Substitutions in a minibinder designed against a Micrococcus endonuclease domain-containing protein

The target is an endonuclease domain-containing protein from Micrococcus, possibly a single domain of it.

Target sequence: MRTARAVLERMRVGADSPYETFLRLALVDAGLPEPHLQARPRAEEWDCPEVDLYVAEADVALQYDGESHLTPERQAADARRDAWLLARGCPTLRVNRLDHREGYRRVIGLVRDRLEQTDGPGGP

Starting binder sequence: MNYTPEEIEDILDKMTEKIMERVKNGGLDTLKESFEELLDFYFESGKSEYARLYVTWSMLKVFNYFVKNHPSEGLSKEANKLLEEYVDKMD

This is the structural model for those sequences.
């Protein structure tokens, strides 16, 4: 169990929002690889967008959808980013407050499933 | 009484906004009172893991705002001691 002091020290170093910190800690506590913060999954391409979290071992982006209201312009930009990455084999998982309430079970499961597919025979 | 994560976020965000207004022109006593207020919420919330994480972040946010508005090495050092002291009280 993490102490509040240990959490404080990670928050100082990471400089992330509380949502990104909570998601990152949930993934690590579940035994998943540490995600990269504010990452570009295809950094070799000059126009690669930045994502909130990137799990390189699973090649999956995670975006926290915590805004109560988004402008159409922001929604269009999000869709364009997601499509850009998907075209290169990197899907985006949208993470919301319901995931948070449920301990990120859905997100953890999806990332774990994808990791197992890259390590062994995929199904079907 | 157990709060949902949404309730914790809403209450703490509103508390933090009011605290920042007071801390902008306040001293170390004001900062200490602000951390006490946040700690009291943690205990009243049922001391959930989520409440502990969000209160910790809220204290750090208040601390950063205080040191930004009171640029003094001495005040920053004392403020950091208070932050660590109050964060430790949640363990």
């Amino acid at each position: 169990m993490r102490t509040a002091r240990a959490v404080l020290e990670r928050m100082r170093v990471g400089a992330d929002s509380p949502y990104e910190t909570f998601l990152r800690l949930a993934l690590v506590d579940a035994g998943l690889p540490e995600p990269h913060l504010q990452a570009r999954p295809r950094a070799e391409e000059w126009d690669c967008p930045e994502v909130d979290l990137y799990v390189a071992e699973a090649d999956v982006a995670l975006q926290y959808d915590g805004e109560s209201h988004l402008t159409p312009e922001r929604q269009a930009a999000d869709a364009r980013r997601d499509a850009w990455l998907l075209a290169r084999g990197c899907p985006t998982l949208r993470v919301n407050r319901l995931d948070h309430r449920e301990g990120y079970r859905r997100v953890i499961g999806l990332v774990r499933d994808r990791l197992e597919q890259t390590d062994g025979p995929g199904g079907p | 009484m157990n709060y949902t994560p949404e309730e914790i976020e809403d209450i703490l965000d509103k508390m933090t906004e009011k605290i920042m207004e007071r801390v902008k022109n306040g001293g170390l006593d004001t900062l200490k009172e602000s951390f006490e207020e946040l700690l009291d919420f943690y205990f009243e919330s049922g001391k959930s893991e989520y409440a502990r994480l969000y209160v910790t972040w809220s204290m750090l946010k208040v601390f950063n705002y205080f040191v930004k508005n009171h640029p003094s090495e001495g005040l920053s050092k004392e403020a950091n001691k208070l932050l660590e002291e109050y964060v430790d009280k949640m363990d």

All structures and binding effects described here are computed, and none has been measured.

The first design substitutes R52K in helix 3 of the binder and E84L in helix 4. The starting sequence has no reliable placement on the target, so neither old residue has assignable contacts. The pair is predicted to roughly preserve affinity. The placement stays uncertain, and the starting sequence remains the parent sequence.

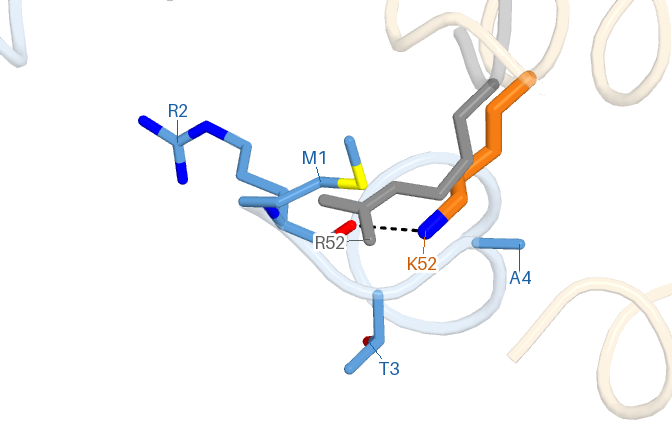
R52K near target M1, R2, T3 and A4, with the old side chain gray, the new one orange and target residues blue. These views use one predicted model apiece and draw its polar contacts as dashes; the text goes by what most predictions agree on, which may be fewer bonds.

The next design combines Y54E in helix 3 with D91E at the binder's C-terminus, again at positions without defined partners. This variant is expected to bind less strongly and is not kept. It trades an aromatic ring for a charge and lengthens an acidic side chain, but no dependable pose shows which change matters.

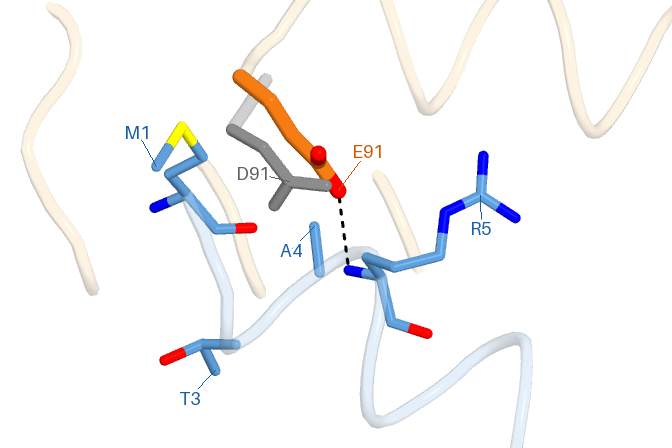
D91E near target M1, T3, A4 and R5.

D91E is then paired with E9D in helix 1 of the binder, where contacts are also undefined. The modelled interface is plausibly about as stable as before. Both substitutions conserve charge, neither settles the pose, and the parent sequence is unchanged.

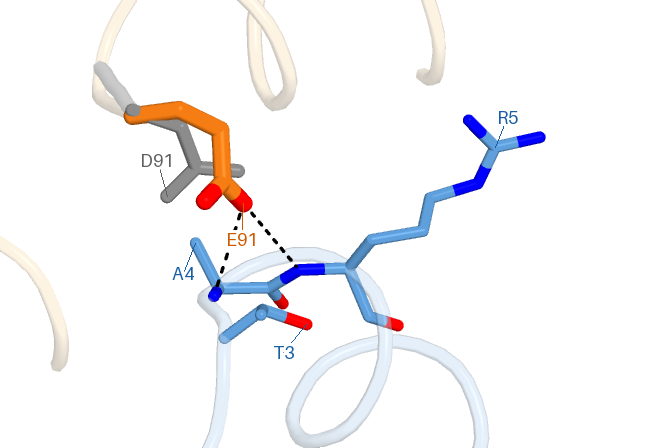
D91E beside target T3, A4 and R5.

E84K reverses a charge in helix 4, where the glutamate has no established partner. Predicted affinity stands below that of the parent sequence, which is retained. The variant has no reliable pose, although a lysine could be unwelcome near the target's arginines.

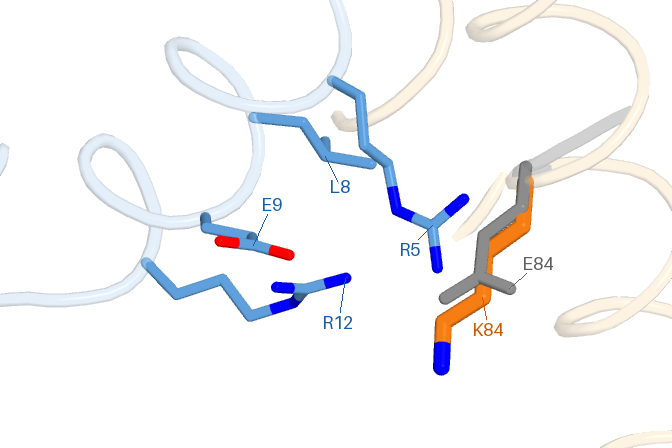
E84K with target R5, L8, E9 and R12.

D88S and M90I alter the end of helix 4, where neither old residue can be assigned a contact. Together they are predicted to reduce affinity and are dropped. The complex remains too uncertain to explain the loss.

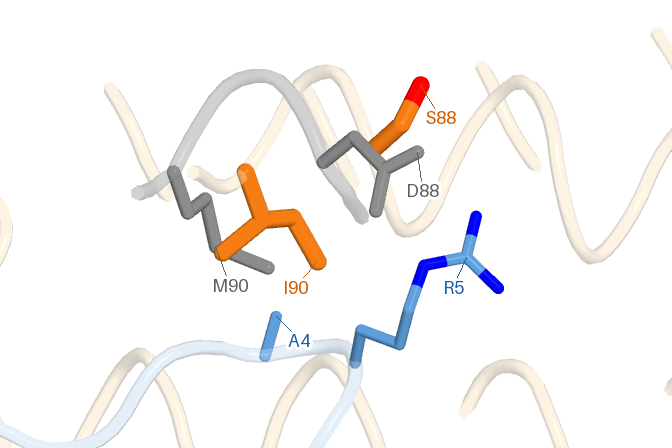
M90I and D88S near target A4 and R5.

Y50F removes the hydroxyl from a helix 3 tyrosine with no defined contacts. The variant is expected to bind more strongly and becomes the parent sequence. The binder now adopts a credible pose, with F50 grazing target Y19 and H100. These light contacts explain little, but a less polar ring may be easier to accommodate beside the target's aromatic residues.

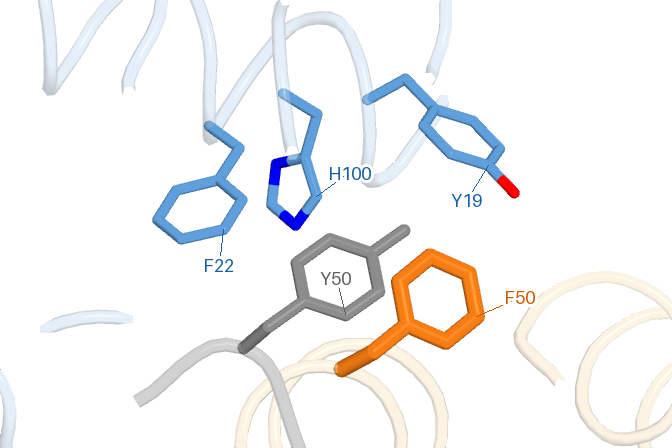
Y50F with target Y19, F22 and H100.

V87F enlarges a helix 4 residue that rests against target A4 and L8. The modelled interface is plausibly much less stable, and valine is kept. The pose is no longer reliable, suggesting that a phenyl ring is too bulky to fit against this target helix.

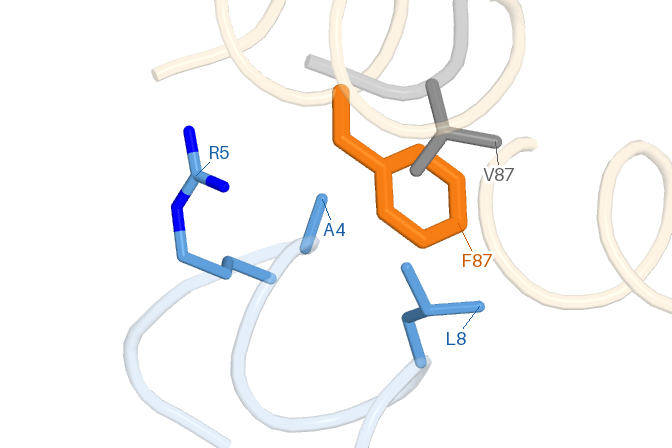
V87F with target A4, R5 and L8.

E84R replaces a glutamate that now lies against target R5, forms salt bridges with target R5 and R12, and sits near the like-charged target E9. Predicted affinity stands below that of the parent sequence, and the substitution is discarded. The pose becomes uncertain. Since lysine also fares poorly here, repulsion from the target arginines is a likely cause.

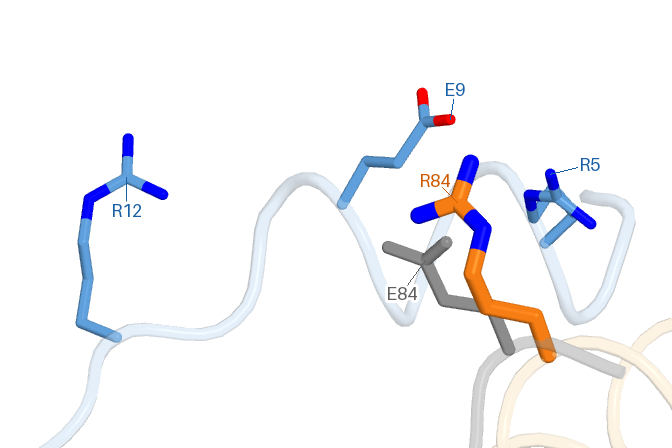
E84R with target R5, E9 and R12.

W57K replaces a helix 3 tryptophan that covers target M11, D16, S17 and P18. It is predicted to reduce affinity sharply and is not kept. No dependable pose remains. A slender, charged lysine presumably cannot replace the broad ring lying across the target's methionine and proline, even with an aspartate nearby.

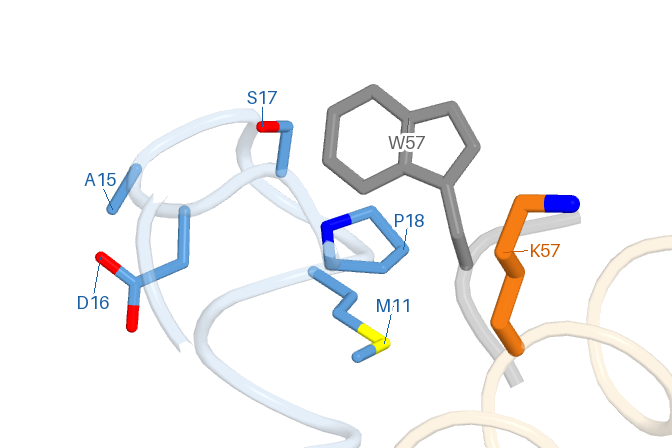
W57K with target M11, A15, D16, S17 and P18.

R52Y and M90R change an arginine that hydrogen-bonds to the backbone of target R2 and a methionine that touches target A4. The variant is expected to bind far less strongly, so the parent sequence stands. Its placement is unresolved. A rigid ring at 52 or a charge beside target A4 could be responsible, and this design cannot separate them.

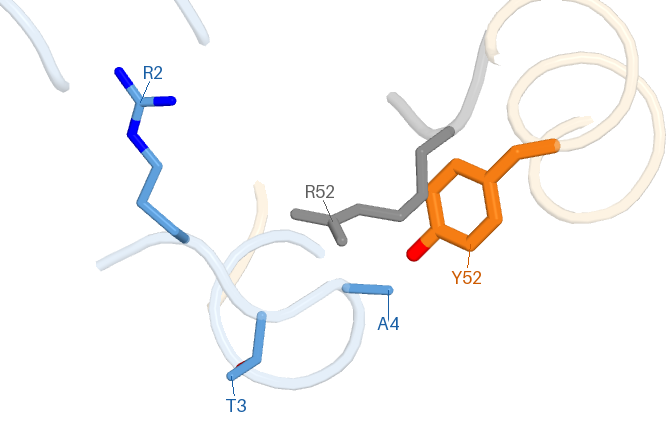
R52Y with target R2, T3 and A4.

L53I and D91A come next. Binder L53 contacts target V7 and F22, while D91 lies against target T3 and A4 and hydrogen-bonds to the A4 backbone. The modelled interface is plausibly about as stable as before, and neither substitution is adopted here. I53 retains only target F22, and A91 just brushes target A4. The lost contacts may be dispensable, or the substitutions may offset each other.

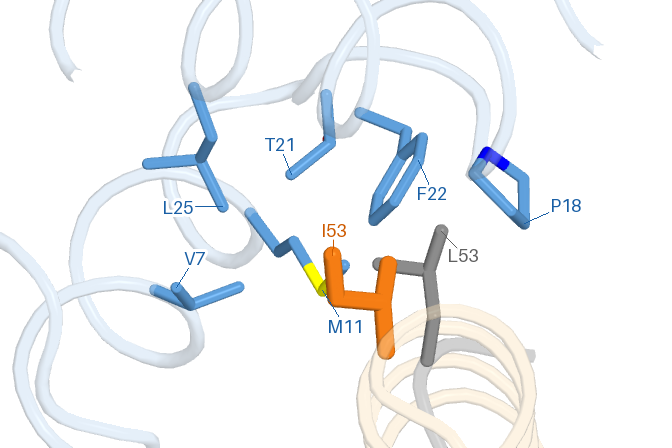
L53I with target V7, M11, P18, T21, F22 and L25.

N80D places a charge on a helix 4 residue that hydrogen-bonds to target R12. Predicted affinity stands about level with that of the parent sequence, which is retained. D80 forms a salt bridge with the same arginine, perhaps gaining no more than it costs to strip water from the charges.

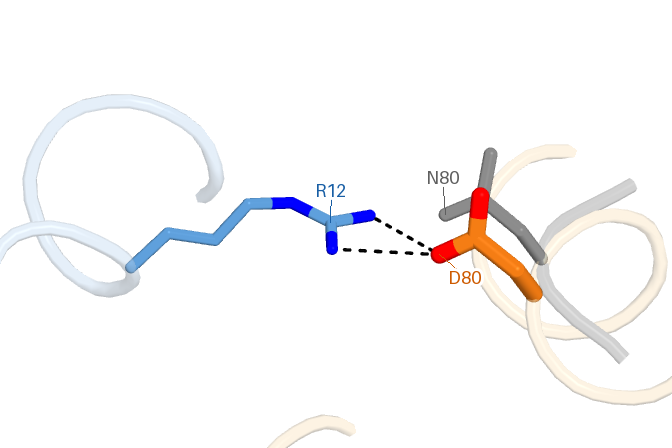
N80D with target R12.

E49K changes a helix 3 residue with no persistent target contact, and the accompanying N80S shortens the partner of target R12. The pair is predicted to reduce affinity greatly and is dropped. The pose becomes unreliable. Serine may fall short of target R12, or lysine may repel target R2, but neither substitution is tested alone.

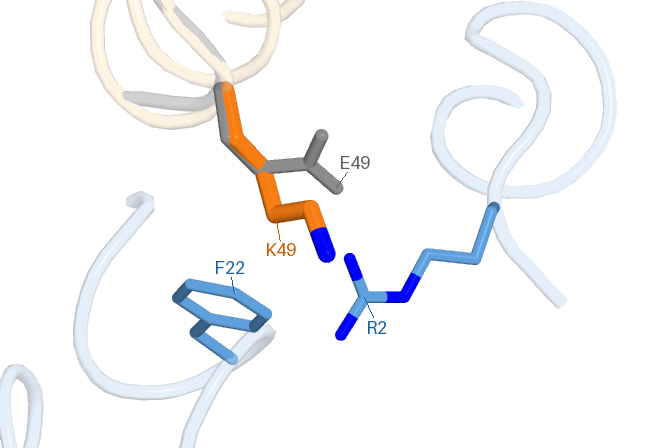
E49K with target R2 and F22.

L53I returns with M90L, replacing the leucine against target V7 and F22 and the methionine against target A4. This variant is expected to bind more strongly and becomes the parent sequence. I53 now nestles among target P18, T21, F22 and L25, while L90 keeps target A4. Binder E49 also gains contact with target F22, and binder F50 with target P18. Closer nonpolar packing along helix 3 may explain the gain, but L53I with D91A shows no such effect, so isoleucine alone cannot be credited.

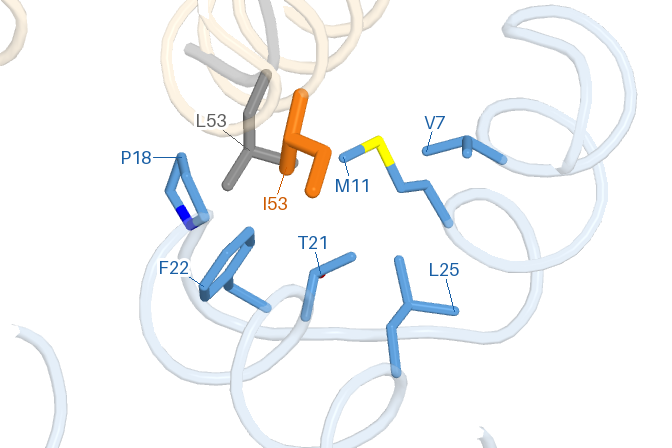
L53I with target V7, M11, P18, T21, F22 and L25.

Y54R and E84Q replace a tyrosine lying on target P18 and the glutamate paired with target R5 and R12. The modelled interface is plausibly far less stable, and both are discarded. No reliable pose survives. Exchanging the ring on the proline for a positive charge may be costly, although its effect cannot be separated from that of the glutamine.

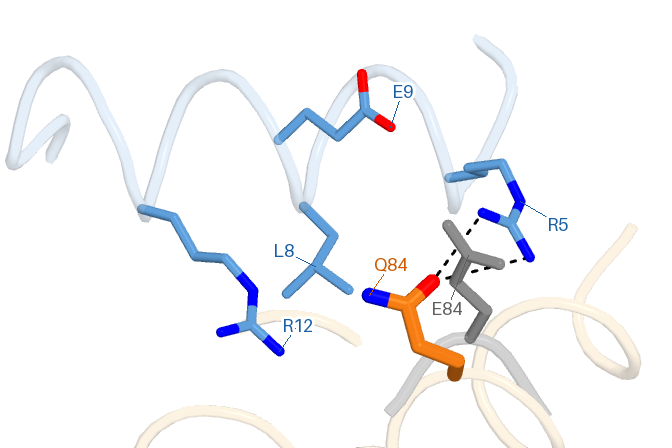
E84Q with target R5, L8, E9 and R12.

L83F and E84S alter neighbours in helix 4, the leucine touching target L8 and the glutamate bridging target R5 and R12. Predicted affinity stands far below that of the parent sequence, which is kept. The placement is again uncertain. Phenylalanine might crowd target L8, or serine might be too short to lie against target R5.

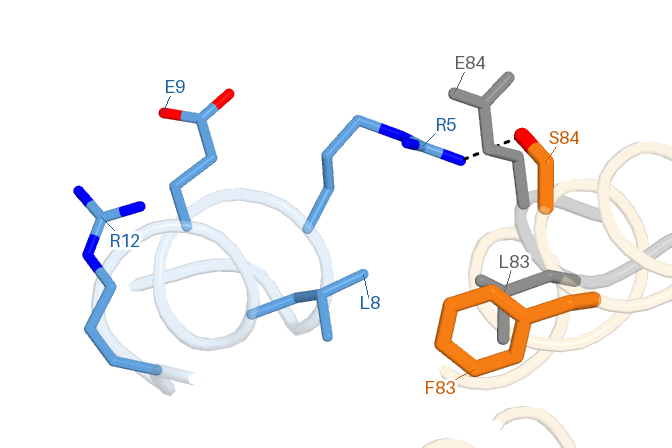
E84S and L83F with target R5, L8, E9 and R12.

F50Y restores the hydroxyl to a ring that now contacts target P18, Y19, F22 and H100. It is predicted to reduce affinity markedly, so phenylalanine stays. Y50 keeps only target F22. Binder E49 loses target F22 and binder I53 loses target P18, although binder W57 gains target S17. Together with Y50F, this suggests that the hydroxyl hinders the seating of helix 3 on this largely nonpolar patch.

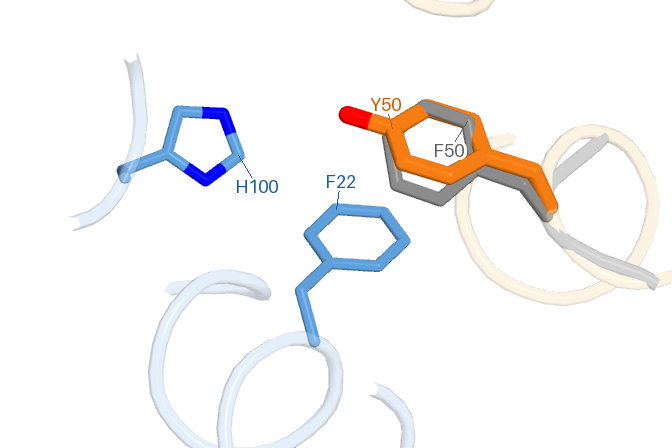
F50Y with target F22 and H100.

P5E and R52M replace a proline in binder helix 1 that touches target H100 and the arginine bonded to the backbone of target R2. The variant is expected to bind much more strongly and becomes the parent sequence. Binder E5 hydrogen-bonds to target H100, and M52 lies against target A4 and V7. Binder Y54 gains target F22 and W57 gains target S17, while binder E49 leaves target F22 and F50 leaves target P18 and Y19. The new hydrogen bond, the nonpolar packing and the removal of a positive charge near target R2 may all help, but their shares are unknown.

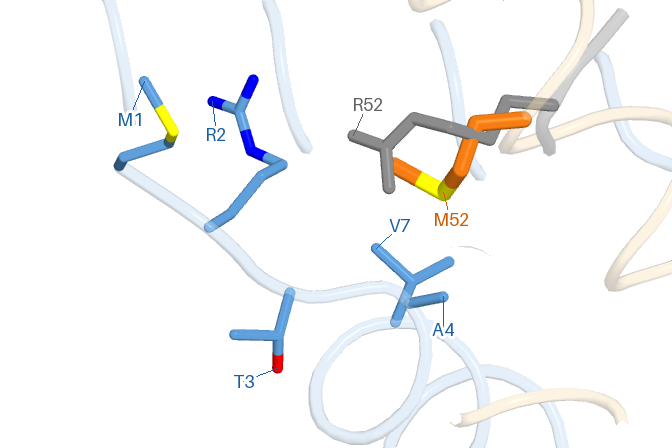
R52M with target M1, R2, T3, A4 and V7.

E84L, now made alone, replaces the glutamate that pairs with target R5 and R12 near target E9. The modelled interface is plausibly about as stable as before, and the parent sequence is retained. L84 still lies against target R5, without salt bridges. Those bridges thus seem dispensable, perhaps because leucine preserves the packing and relieves repulsion from target E9.

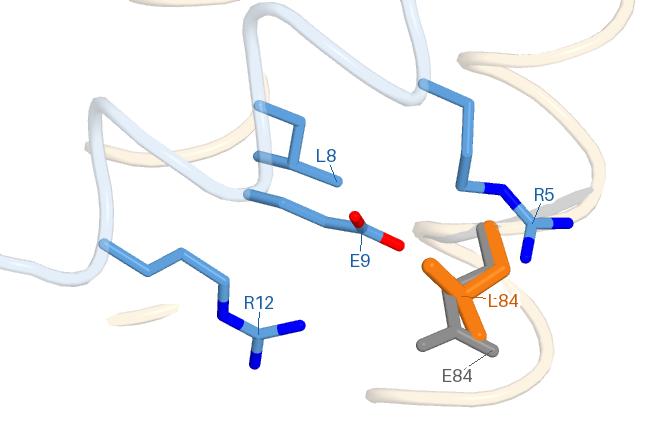
E84L with target R5, L8, E9 and R12.

The best design overall carries P5E, Y50F, R52M, L53I and M90L. It has a confidently modelled interface and is predicted to bind far more strongly than the starting sequence.

Final binder sequence: MNYTEEEIEDILDKMTEKIMERVKNGGLDTLKESFEELLDFYFESGKSEFAMIYVTWSMLKVFNYFVKNHPSEGLSKEANKLLEEYVDKLD

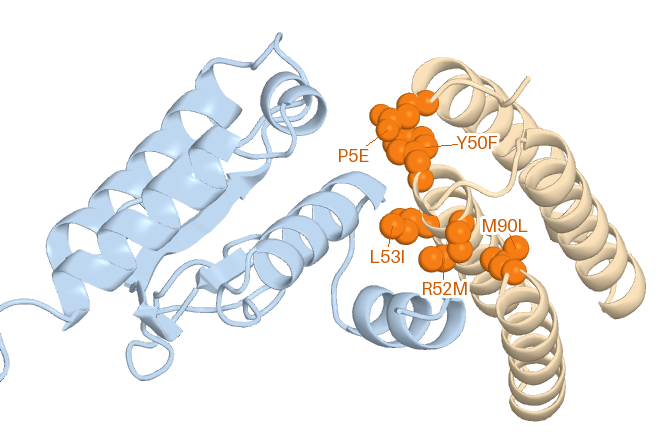
The whole final complex, with the target pale blue, the binder pale orange and side chains that differ from the start as orange spheres.

The predictions favor a nonpolar face on binder helix 3, with phenylalanine rather than tyrosine at 50 against target F22 and H100, and tryptophan at 57 over target M11, S17 and P18. Binder M52, I53 and Y54 extend this face across target A4, V7, P18, T21, F22 and L25, though none is tested alone. Binder T56, L60, L83, V87 and L90 line the target helix bearing A4, L8 and M11, where a compact side chain is favored at 87.

Around this core, the models place polar or acidic partners: binder E5 at target H100, binder E9 at target Y19 and R97, binder E49 at target R2, and binder D88 at target R5. Position 80 accepts asparagine or aspartate beside target R12, and position 84 accepts glutamate or leucine, so an added salt bridge need not raise predicted affinity. The predictions disfavor positive charge at 84, lysine at 57, a bulky ring at 87 and a hydroxyl on the ring at 50.